Interviewer: The target is salicylate hydroxylase from Sphingorhabdus.

Target sequence: MKLDAELRFAVADLYATYAACIDDGRFEEWPELFTDDAWYRIVARENYDRDLPLSVVSLKGKPMMRDRVYGISSTIFHAPYYQRHIISTPLLFVSEEAVVHATANYAVFRTKRDMDADIYNIGQYLDEIVSTEGGLRFRKKFCVYDNDIIPNSLIYPV

Starting binder sequence: QRYLGLTREELERLAEKMRKRIGSDDPELDAALQVLRNSDDPRQIEIAAMNLASNYGIFRFLN

Folding the sequences together gives this model.
């Protein structure tokens, strides 16, 4: 796999699709952006930097990601709000195993009724992306967040 | 002190119930239990509480 313009645009399309599916509330599509064996984490920067095992969210495999999506629709009681992902252009490196290693800054804002937008979660994606017959998919997405204080519940994927 | 409305002891008790219910290796749950039992850092305890809520649905068990 060669890091060329075609690959860079395909990666950009993957991140745009990722943000759009979450922000449009199409949560059933979110797990399908991952491989069957993917690992998704939301982890405090301190814990990641110190190689501590505990994260806020850790979903190993697509079945666990589908279970989380089910939980959003059936068990979470919350006031309506909008959210918006802003994702930087990623830094890319292709390994000898043809895995695309991607590092991107992310910010997720939310807009609650009666309030201006605030910062929901901000940090860096540390991702692994692989080519499949259906296109590029995340094999790993670690959302390493910088927030010192986070909301009581991280309901939606970041 | 309370984390997501629960004391540390309540969180530990719920995590132990979940660990028993799962019945197999679960390193993330074991990490949360280790923090709840042994950590002196309130921020790590809060992360463990959020992990239990997010990954294991402990609030369903409270109802």
């Amino acid at each position: 796999m060669k890091l060329d313009a075609e690959l860079r645009f395909a990666v950009a399309d993957l991140y745009a699709t990722y943000a759009a599916c979450i922000d449009d509330g199409r949560f059933e599509e979110w797990p399908e952006l991952f491989t069957d064996d993917a690992w998704y984490r939301i982890v405090a920067r301190e814990n990641y930097d110190r190689d501590l095992p505990l994260s806020v969210v850790s979903l190993k495999g697509k079945p666990m990601m589908r279970d989380r999506v089910y939980g959003i629709s059936s068990t979470i009681f919350h006031a309506p709000y909008y959210q918006r992902h802003i994702i930087s252009t990623p830094l890319l490196f292709v390994s000898e195993e043809a895995v695309v290693h991607a590092t991107a800054n992310y910010a997720v804002f939310r807009t609650k009724r009666d309030m201006d937008a605030d910062i929901y979660n901000i940090g860096q994606y540390l991702d692994e992306i692989v080519s499949t017959e259906g296109g590029l998919r995340f094999r790993k997405k670690f959302c390493v967040y910088d927030n010192d204080i986070i909301p009581n519940s991280l309901i939606y994927p970041v | 002190q309370r984390y997501l409305g629960l004391t540390r002891e309540e969180l530990e008790r719920l995590a132990e119930k979940m660990r028993k219910r799962i019945g197999s290796d679960d390193p993330e749950l074991d990490a949360a239990l280790q923090v709840l039992r042994n950590s002196d850092d309130p921020r790590q305890i809060e992360i463990a509480a959020m992990n239990l809520a997010s990954n294991y649905g402990i609030f369903r068990f409270l109802n």

Designer: Every structure and every change in binding discussed here is computed rather than measured.

Interviewer: Binder Ala53, in helix 3, has no steady contact with the target. Does Ala53→Arg weaken or strengthen the predicted association?

Designer: It strengthens it in the prediction, so we keep it. Arg53 hydrogen bonds to the backbone of target Asn152. The long side chain probably reaches a loop that alanine cannot.

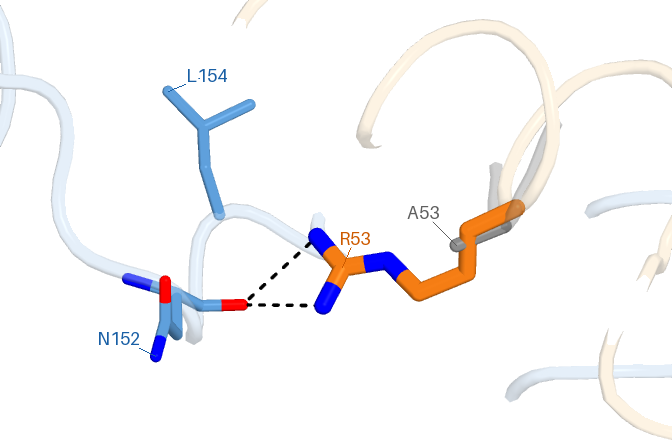
Ala53→Arg near target Asn152 and Leu154, with the old side chain gray, the new one orange and target residues blue. Dashes in these pictures mark polar contacts in a single prediction; the text goes by what most predictions agree on, which may be fewer bonds.

Interviewer: Also in helix 3, binder Glu46 grazes target Ile150 and Asn152, and binder Ala48 grazes target Leu54. Do Glu46→Arg and Ala48→Arg together hurt or help?

Designer: They hurt predicted binding badly, and we keep neither. The variant has no reliable placement on the target. An arginine may not fit where the small Ala48 sits, but this pair cannot settle which replacement is responsible.

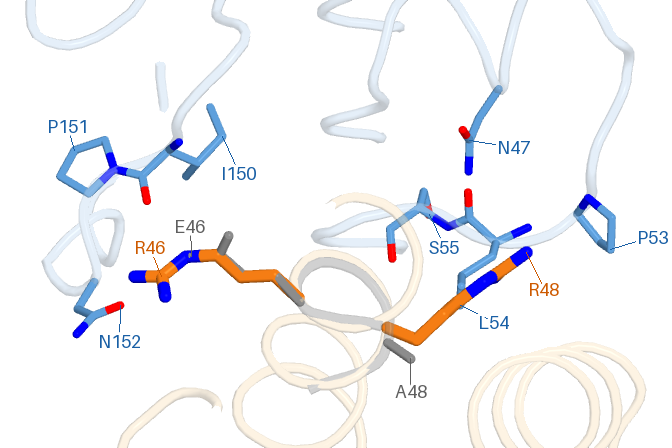
Glu46→Arg and Ala48→Arg laid onto the earlier pose, near target Leu54, Ile150 and Asn152.

Interviewer: Binder Val35, in helix 2, rests against target Leu54, and binder Arg53 has its backbone bond. What do Val35→Leu and Arg53→Ile do to complex formation?

Designer: It is predicted to be disfavoured, so both are dropped. Leu35 meets the same target leucine, while Ile53 makes no lasting contact. Losing the hydrogen bond is the likely cost, since isoleucine, like the original alanine, cannot donate one from its side chain.

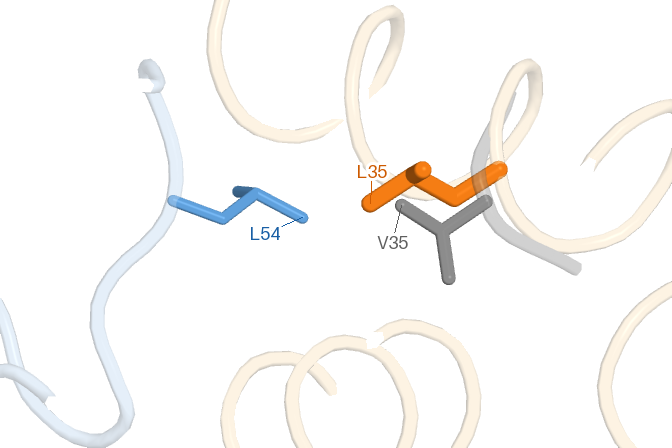
Val35→Leu beside target Leu54.

Interviewer: Binder Ala32, in helix 2, only brushes target Leu54. Is Ala32→Glu an improvement over the best design so far?

Designer: No, it is predicted to be a large step backward, and no dependable pose emerges. Alanine stays. Glutamate probably forces bulk and charge against a nonpolar side chain.

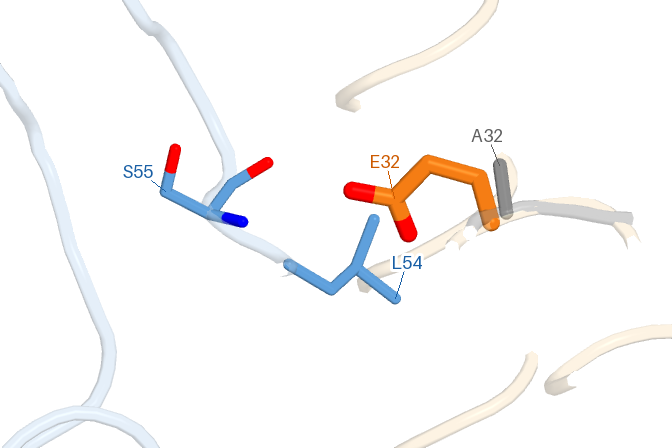
Ala32→Glu laid onto the earlier pose, near target Leu54 and Ser55.

Interviewer: Binder Ile47, in helix 3, lies against target Leu54, Ser55 and Val56. Suppose I claim that Ile47→Phe gives a better predicted binder. Agree or disagree?

Designer: Disagree; it is expected to bind worse, and isoleucine stays. The pose is too uncertain to read contacts from, though a rigid ring may simply be the wrong shape here.

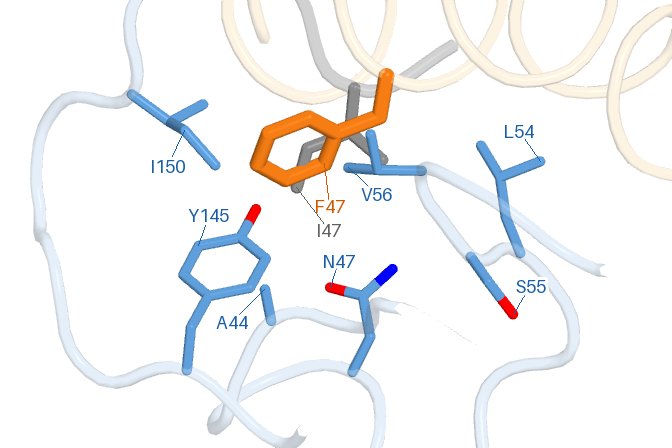
Ile47→Phe among target Leu54, Ser55, Val56 and Tyr145.

Interviewer: Binder Ala31, in helix 2, touches target Pro53, and binder Glu46 still skims target Ile150 and Asn152. Frankly, are Ala31→Phe and Glu46→Arg bad news?

Designer: No, good news: predicted binding rises, and both carry forward. Phe31 covers target Leu52, Pro53 and Leu54, a nonpolar stretch suited to a ring. Arg46 hydrogen bonds to target Asn152 and the backbone of target Ile150. Either could contribute, and Ala48→Arg now looks the likelier culprit in the earlier pair.

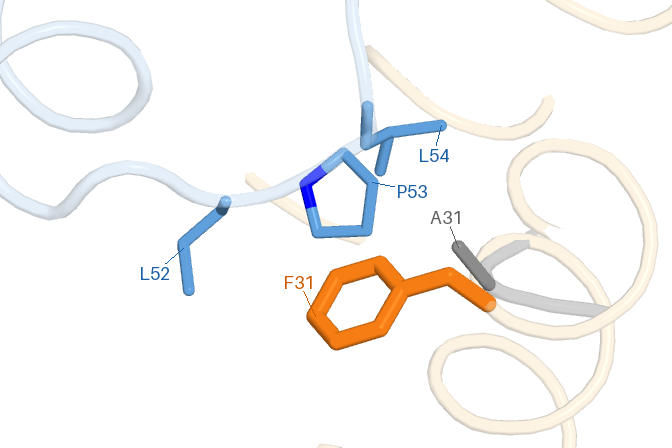
Ala31→Phe beside target Leu52, Pro53 and Leu54.

Interviewer: In helix 3, binder Gln44 hydrogen bonds to target Asn47. Binder Ser54 bonds to the backbone of target Val56 and touches target Val57. Do Gln44→Lys and Ser54→Met weaken or strengthen the association?

Designer: They weaken it sharply in the prediction, and both are discarded. Lys44 loses its bond and sits near the like charge of target Arg50. Met54 leans on target Val57 and Arg68 but gives up the backbone bond. Repulsion and lost hydrogen bonds may both matter.

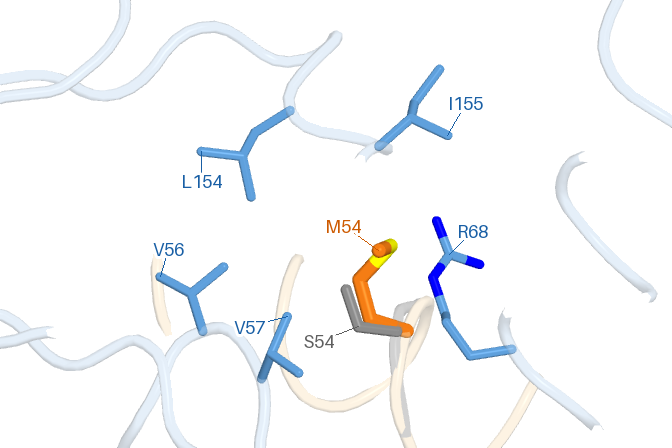
Ser54→Met near target Val56, Val57 and Arg68.

Interviewer: Binder Ile47 now contacts target Leu54 and Val56. Does Ile47→Ala hurt or help?

Designer: It hurts predicted binding, so isoleucine remains. Ala47 still reaches target Leu54, but not Val56. With phenylalanine also faring worse, I infer that this spot prefers an intermediate size.

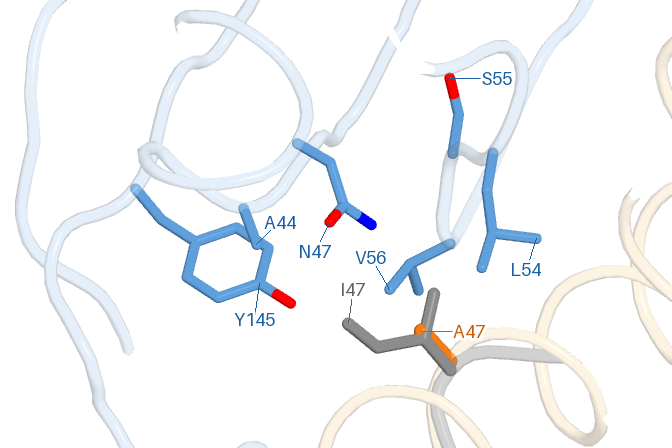
Ile47→Ala near target Leu54 and Val56.

Interviewer: Binder Pro27, in helix 2, has no regular partner. Binder Asn51, in helix 3, touches target Leu54 and bonds to the backbone of target Ser55. How do Pro27→Glu and Asn51→Ser affect complex formation?

Designer: It is predicted to be favoured, and we keep both. Glu27 settles against target Pro53. Ser51 retains the backbone bond, and binder Asn55 gains one to the same target serine. A smaller residue at 51 may let the helix sit more snugly, but the credit cannot be divided.

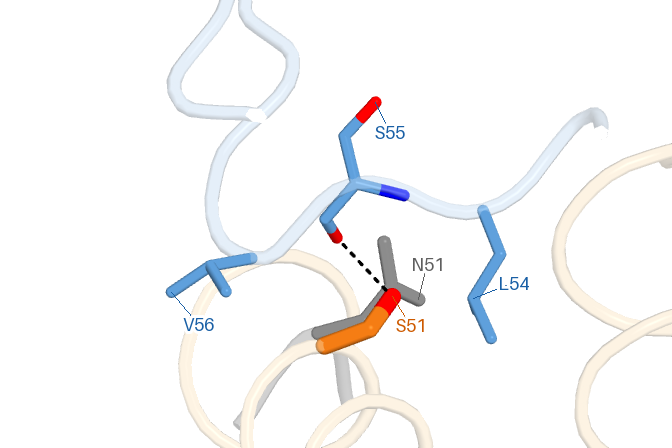
Asn51→Ser near target Leu54, Ser55 and Val56.

Interviewer: Binder Leu4, in a loop, contacts target Asn152. Binder Glu28, in helix 2, lies along target Pro53 and Leu54 and bonds to the backbone of target Ser55. Are Leu4→Asn and Glu28→Trp an improvement?

Designer: No, a predicted step backward, and neither stays. The binder shifts, leaving Asn4 only faintly touching target Asn152, and Trp28 likewise target Ser58. Binder Arg46 also loses its backbone bond. Tryptophan may be too bulky, although losing the leucine could matter too.

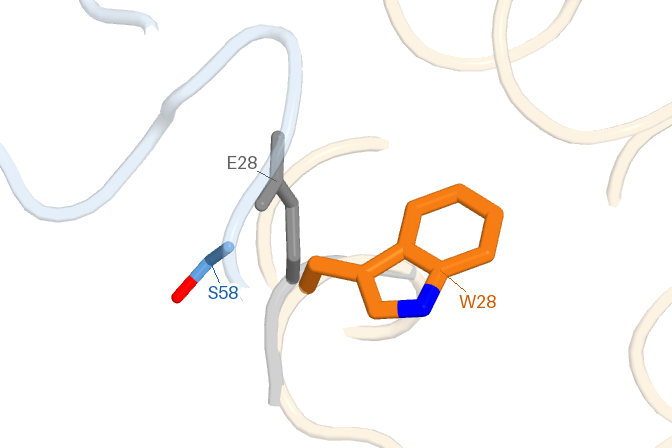
Glu28→Trp near target Ser58, with the old binder laid onto the new pose.

Interviewer: Binder Phe31 covers target Leu52, Pro53 and Leu54. My claim is that Phe31→Tyr improves predicted binding. Do you agree?

Designer: I disagree; it is predicted to be about equal, so phenylalanine stays. Tyr31 meets the same residues. The ring seems to do the work, with no evident gain from the hydroxyl.

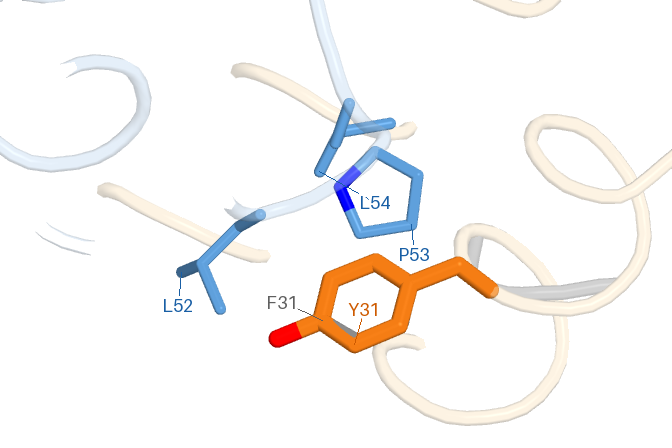
Phe31→Tyr beside target Leu52, Pro53 and Leu54.

Interviewer: Binder Glu28 still touches target Pro53 and Leu54 and bonds to the backbone of target Ser55. Is Glu28→Met bad news?

Designer: No, predicted binding rises, and methionine joins the best design so far. Met28 gives up the hydrogen bond but stretches along target Pro53, Leu54, Ser55 and Ser58. Binder Asn55 adds a bond to the backbone of target Val56. A flexible, uncharged chain probably follows this surface better than tryptophan and is easier to bury than glutamate.

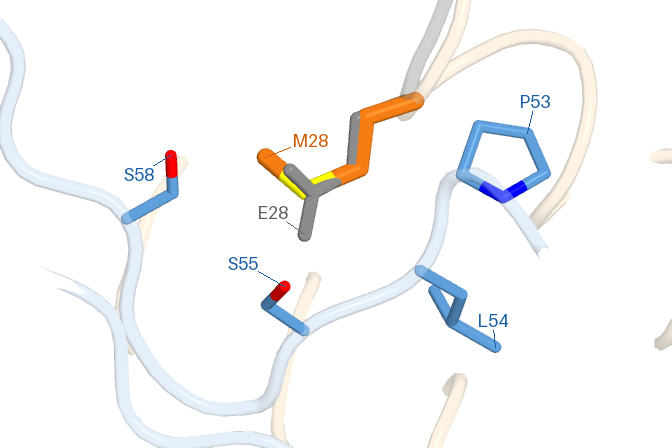
Glu28→Met along target Pro53, Leu54, Ser55 and Ser58.

Interviewer: In helix 3, binder Ile47 touches target Leu54, and binder Met50 sits against target Val56, Ile150 and Asn152. Do Ile47→Met and Met50→Ile weaken or strengthen the association?

Designer: The prediction is much weaker, and we reject the swap. Met47 adds contact with target Val56, while Ile50 loses target Asn152. Other contacts appear nearby, so these changes hardly explain such a drop. Side-chain shape may be what counts.

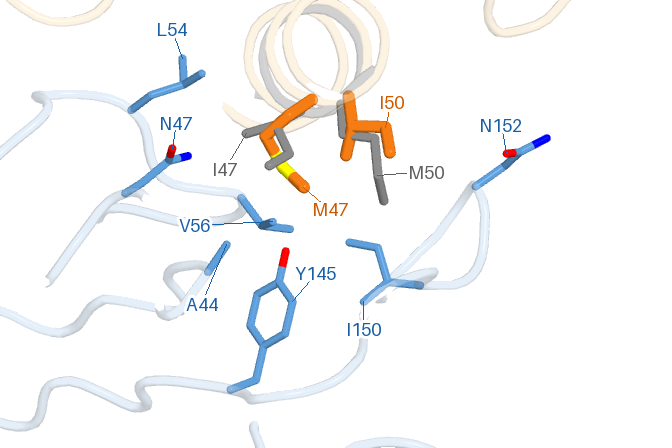
Ile47→Met and Met50→Ile near target Leu54, Val56, Ile150 and Asn152.

Interviewer: Binder Gln34, in helix 2, has no steady contact, and binder Ser54 now only skims target Val56, Val57 and Arg68. Do Gln34→Arg and Ser54→Asn hurt or help?

Designer: Neither, in the prediction, so they are not adopted. Arg34 finds no partner. Asn54 hydrogen bonds to target Arg68 and the backbones of target Val56 and Leu154. Those bonds may only repay the cost of shedding water.

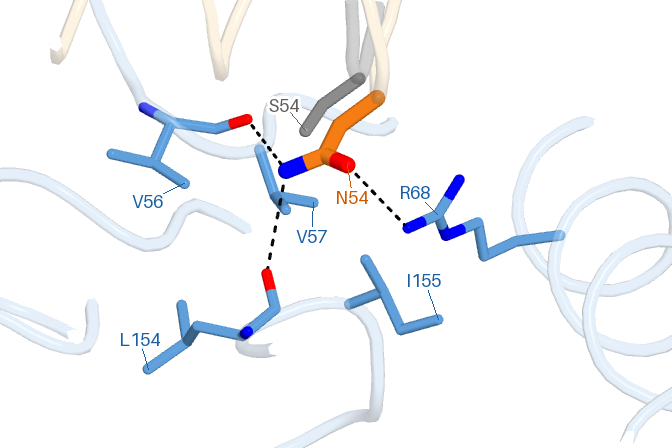
Ser54→Asn near target Val56, Arg68 and Leu154.

Interviewer: Binder Ala48 brushes target Leu54, and binder Ser54 has the same light contacts. What does Ala48→Ser with Ser54→Asn do to complex formation?

Designer: It is predicted to be essentially unaffected, and the design stays as it is. Ser48 brushes the leucine much as alanine does, suggesting that a small residue is tolerated. Asn54 again bonds to the backbones of target Val56 and Leu154, without a net gain.

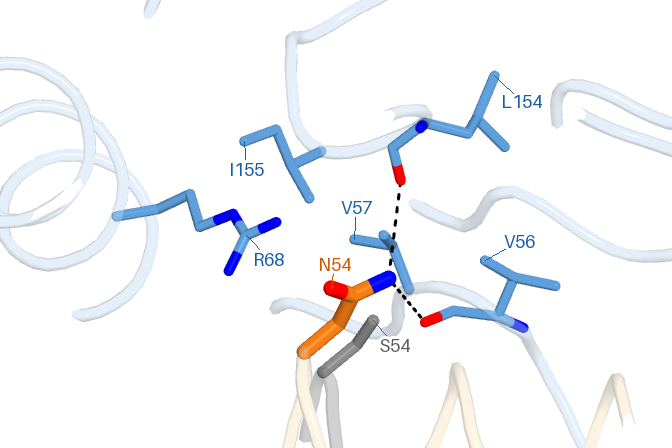
Ser54→Asn near target Val56, Val57, Leu154 and Ile155.

Interviewer: Binder Glu27 rests on target Pro53. Binder Asn55, in helix 3, bonds to the backbones of target Ser55, Val56 and Ser58 and touches target Val57. Are Glu27→Asp and Asn55→Gln an improvement?

Designer: No, predicted binding steps backward, and both are dropped. Asp27 loses the proline, and Gln55 retains only the bond to target Ser58. Length probably matters: aspartate may fall short, while glutamine may overshoot the strand's backbone.

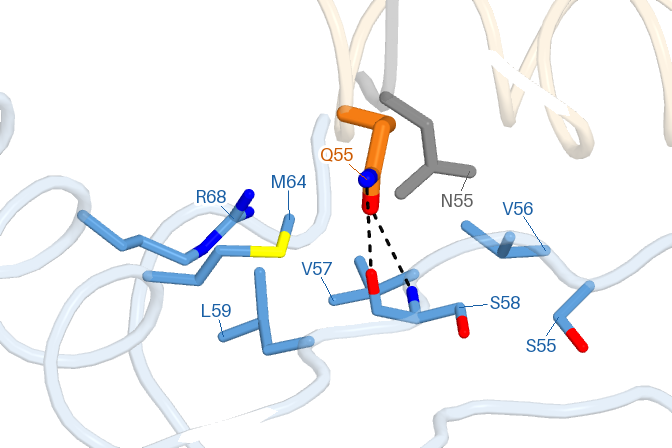
Asn55→Gln near target Ser55, Val56, Val57 and Ser58.

Interviewer: Binder Arg46 bonds to target Asn152 and the backbone of target Ile150. I claim that the reversal Arg46→Glu gives a better predicted binder. Agree?

Designer: Disagree; it is expected to bind worse, so arginine stays. Glu46 just grazes target Ile150. This isolates a benefit of arginine, probably because it can donate a hydrogen bond to a backbone carbonyl and glutamate cannot.

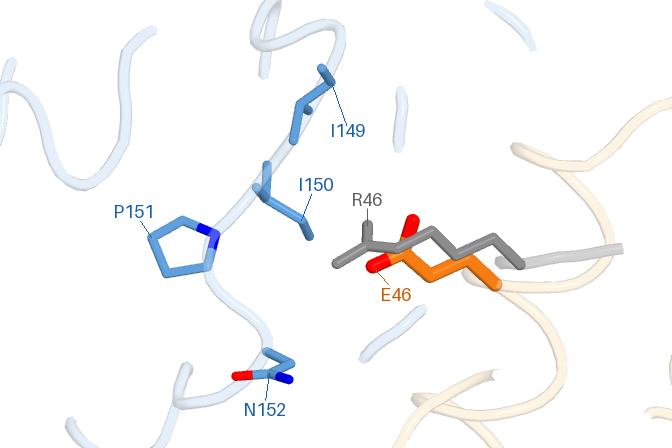
Arg46→Glu near target Ile150, Pro151 and Asn152.

Interviewer: Binder Ser51 bonds to the backbone of target Ser55. Honestly, is Ser51→Met bad news?

Designer: Yes, predicted binding suffers greatly, and serine stays. Met51 trades the bond for contact with target Val56. Binder Glu27 and Met28 lose target Pro53, and binder Phe31 loses target Leu52. The longer side chain probably nudges helix 2 out of place.

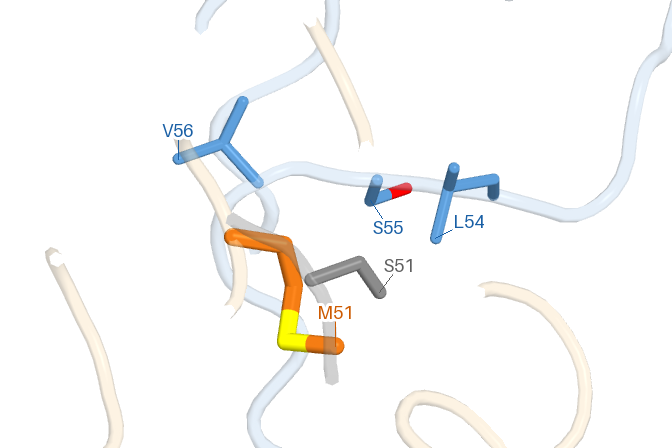
Ser51→Met near target Leu54, Ser55 and Val56.

Interviewer: Binder Gln44 bonds to target Asn47, and binder Ala48 brushes target Leu54. Do Gln44→Ser and Ala48→Glu weaken or strengthen the association?

Designer: They weaken it greatly in the prediction, leaving no trustworthy pose, and we keep neither. Serine may be too short for the bond, and glutamate may crowd the leucine. Both positions also figure in earlier losing pairs, so neither can be singled out.

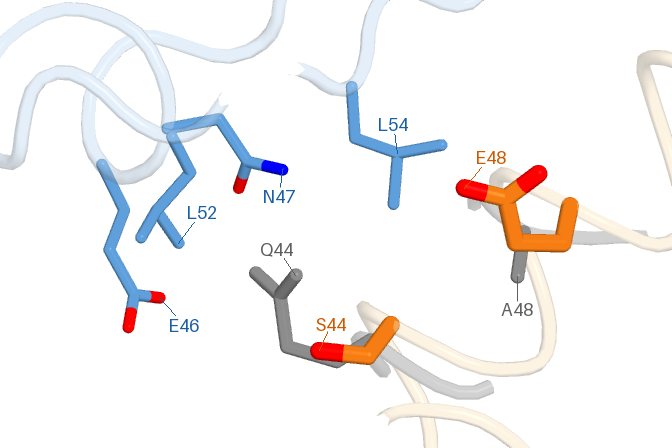
Gln44→Ser and Ala48→Glu laid onto the earlier pose, near target Asn47 and Leu54.

Interviewer: Which design comes out best overall?

Designer: The one carrying Pro27→Glu, Glu28→Met, Ala31→Phe, Glu46→Arg, Asn51→Ser and Ala53→Arg. It is predicted to bind far better than the start, with a confidently modelled interface.

Final binder sequence: QRYLGLTREELERLAEKMRKRIGSDDEMLDFALQVLRNSDDPRQIRIAAMSLRSNYGIFRFLN

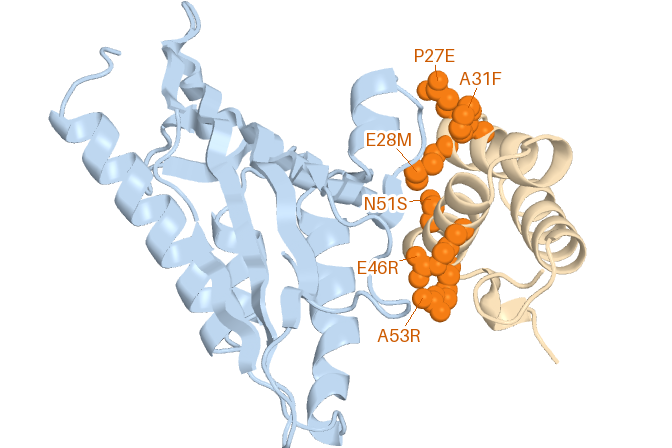
The whole final complex, with the target pale blue, the binder pale orange and side chains that differ from the start as orange spheres.

Interviewer: What does this target want from a binder?

Designer: The predictions favor nonpolar cover for target Leu52, Pro53 and Leu54, from a flexible methionine at binder position 28, an aromatic ring at 31 and isoleucine at 47. Binder Met50 bridges target Val56 and Ile150. Along the target strand from Ser55 to Ser58, they favor compact polar side chains that bond to backbone, as binder Ser51 and Asn55 do. The target loop around Ile150 and Asn152 suits long hydrogen bond donors, arginines at binder positions 46 and 53. Binder Gln44 bonds to target Asn47, and binder Arg43 pairs with target Glu46 and Asp148, though neither is tested alone.

The predictions argue against glutamate at binder position 32, methionine at 51, and a ring or alanine at 47. Less certainly, since these come from paired replacements, they disfavor large charged residues at 48, tryptophan at 28 and lysine at 44. Extra hydrogen bonds at 54 bring no predicted gain.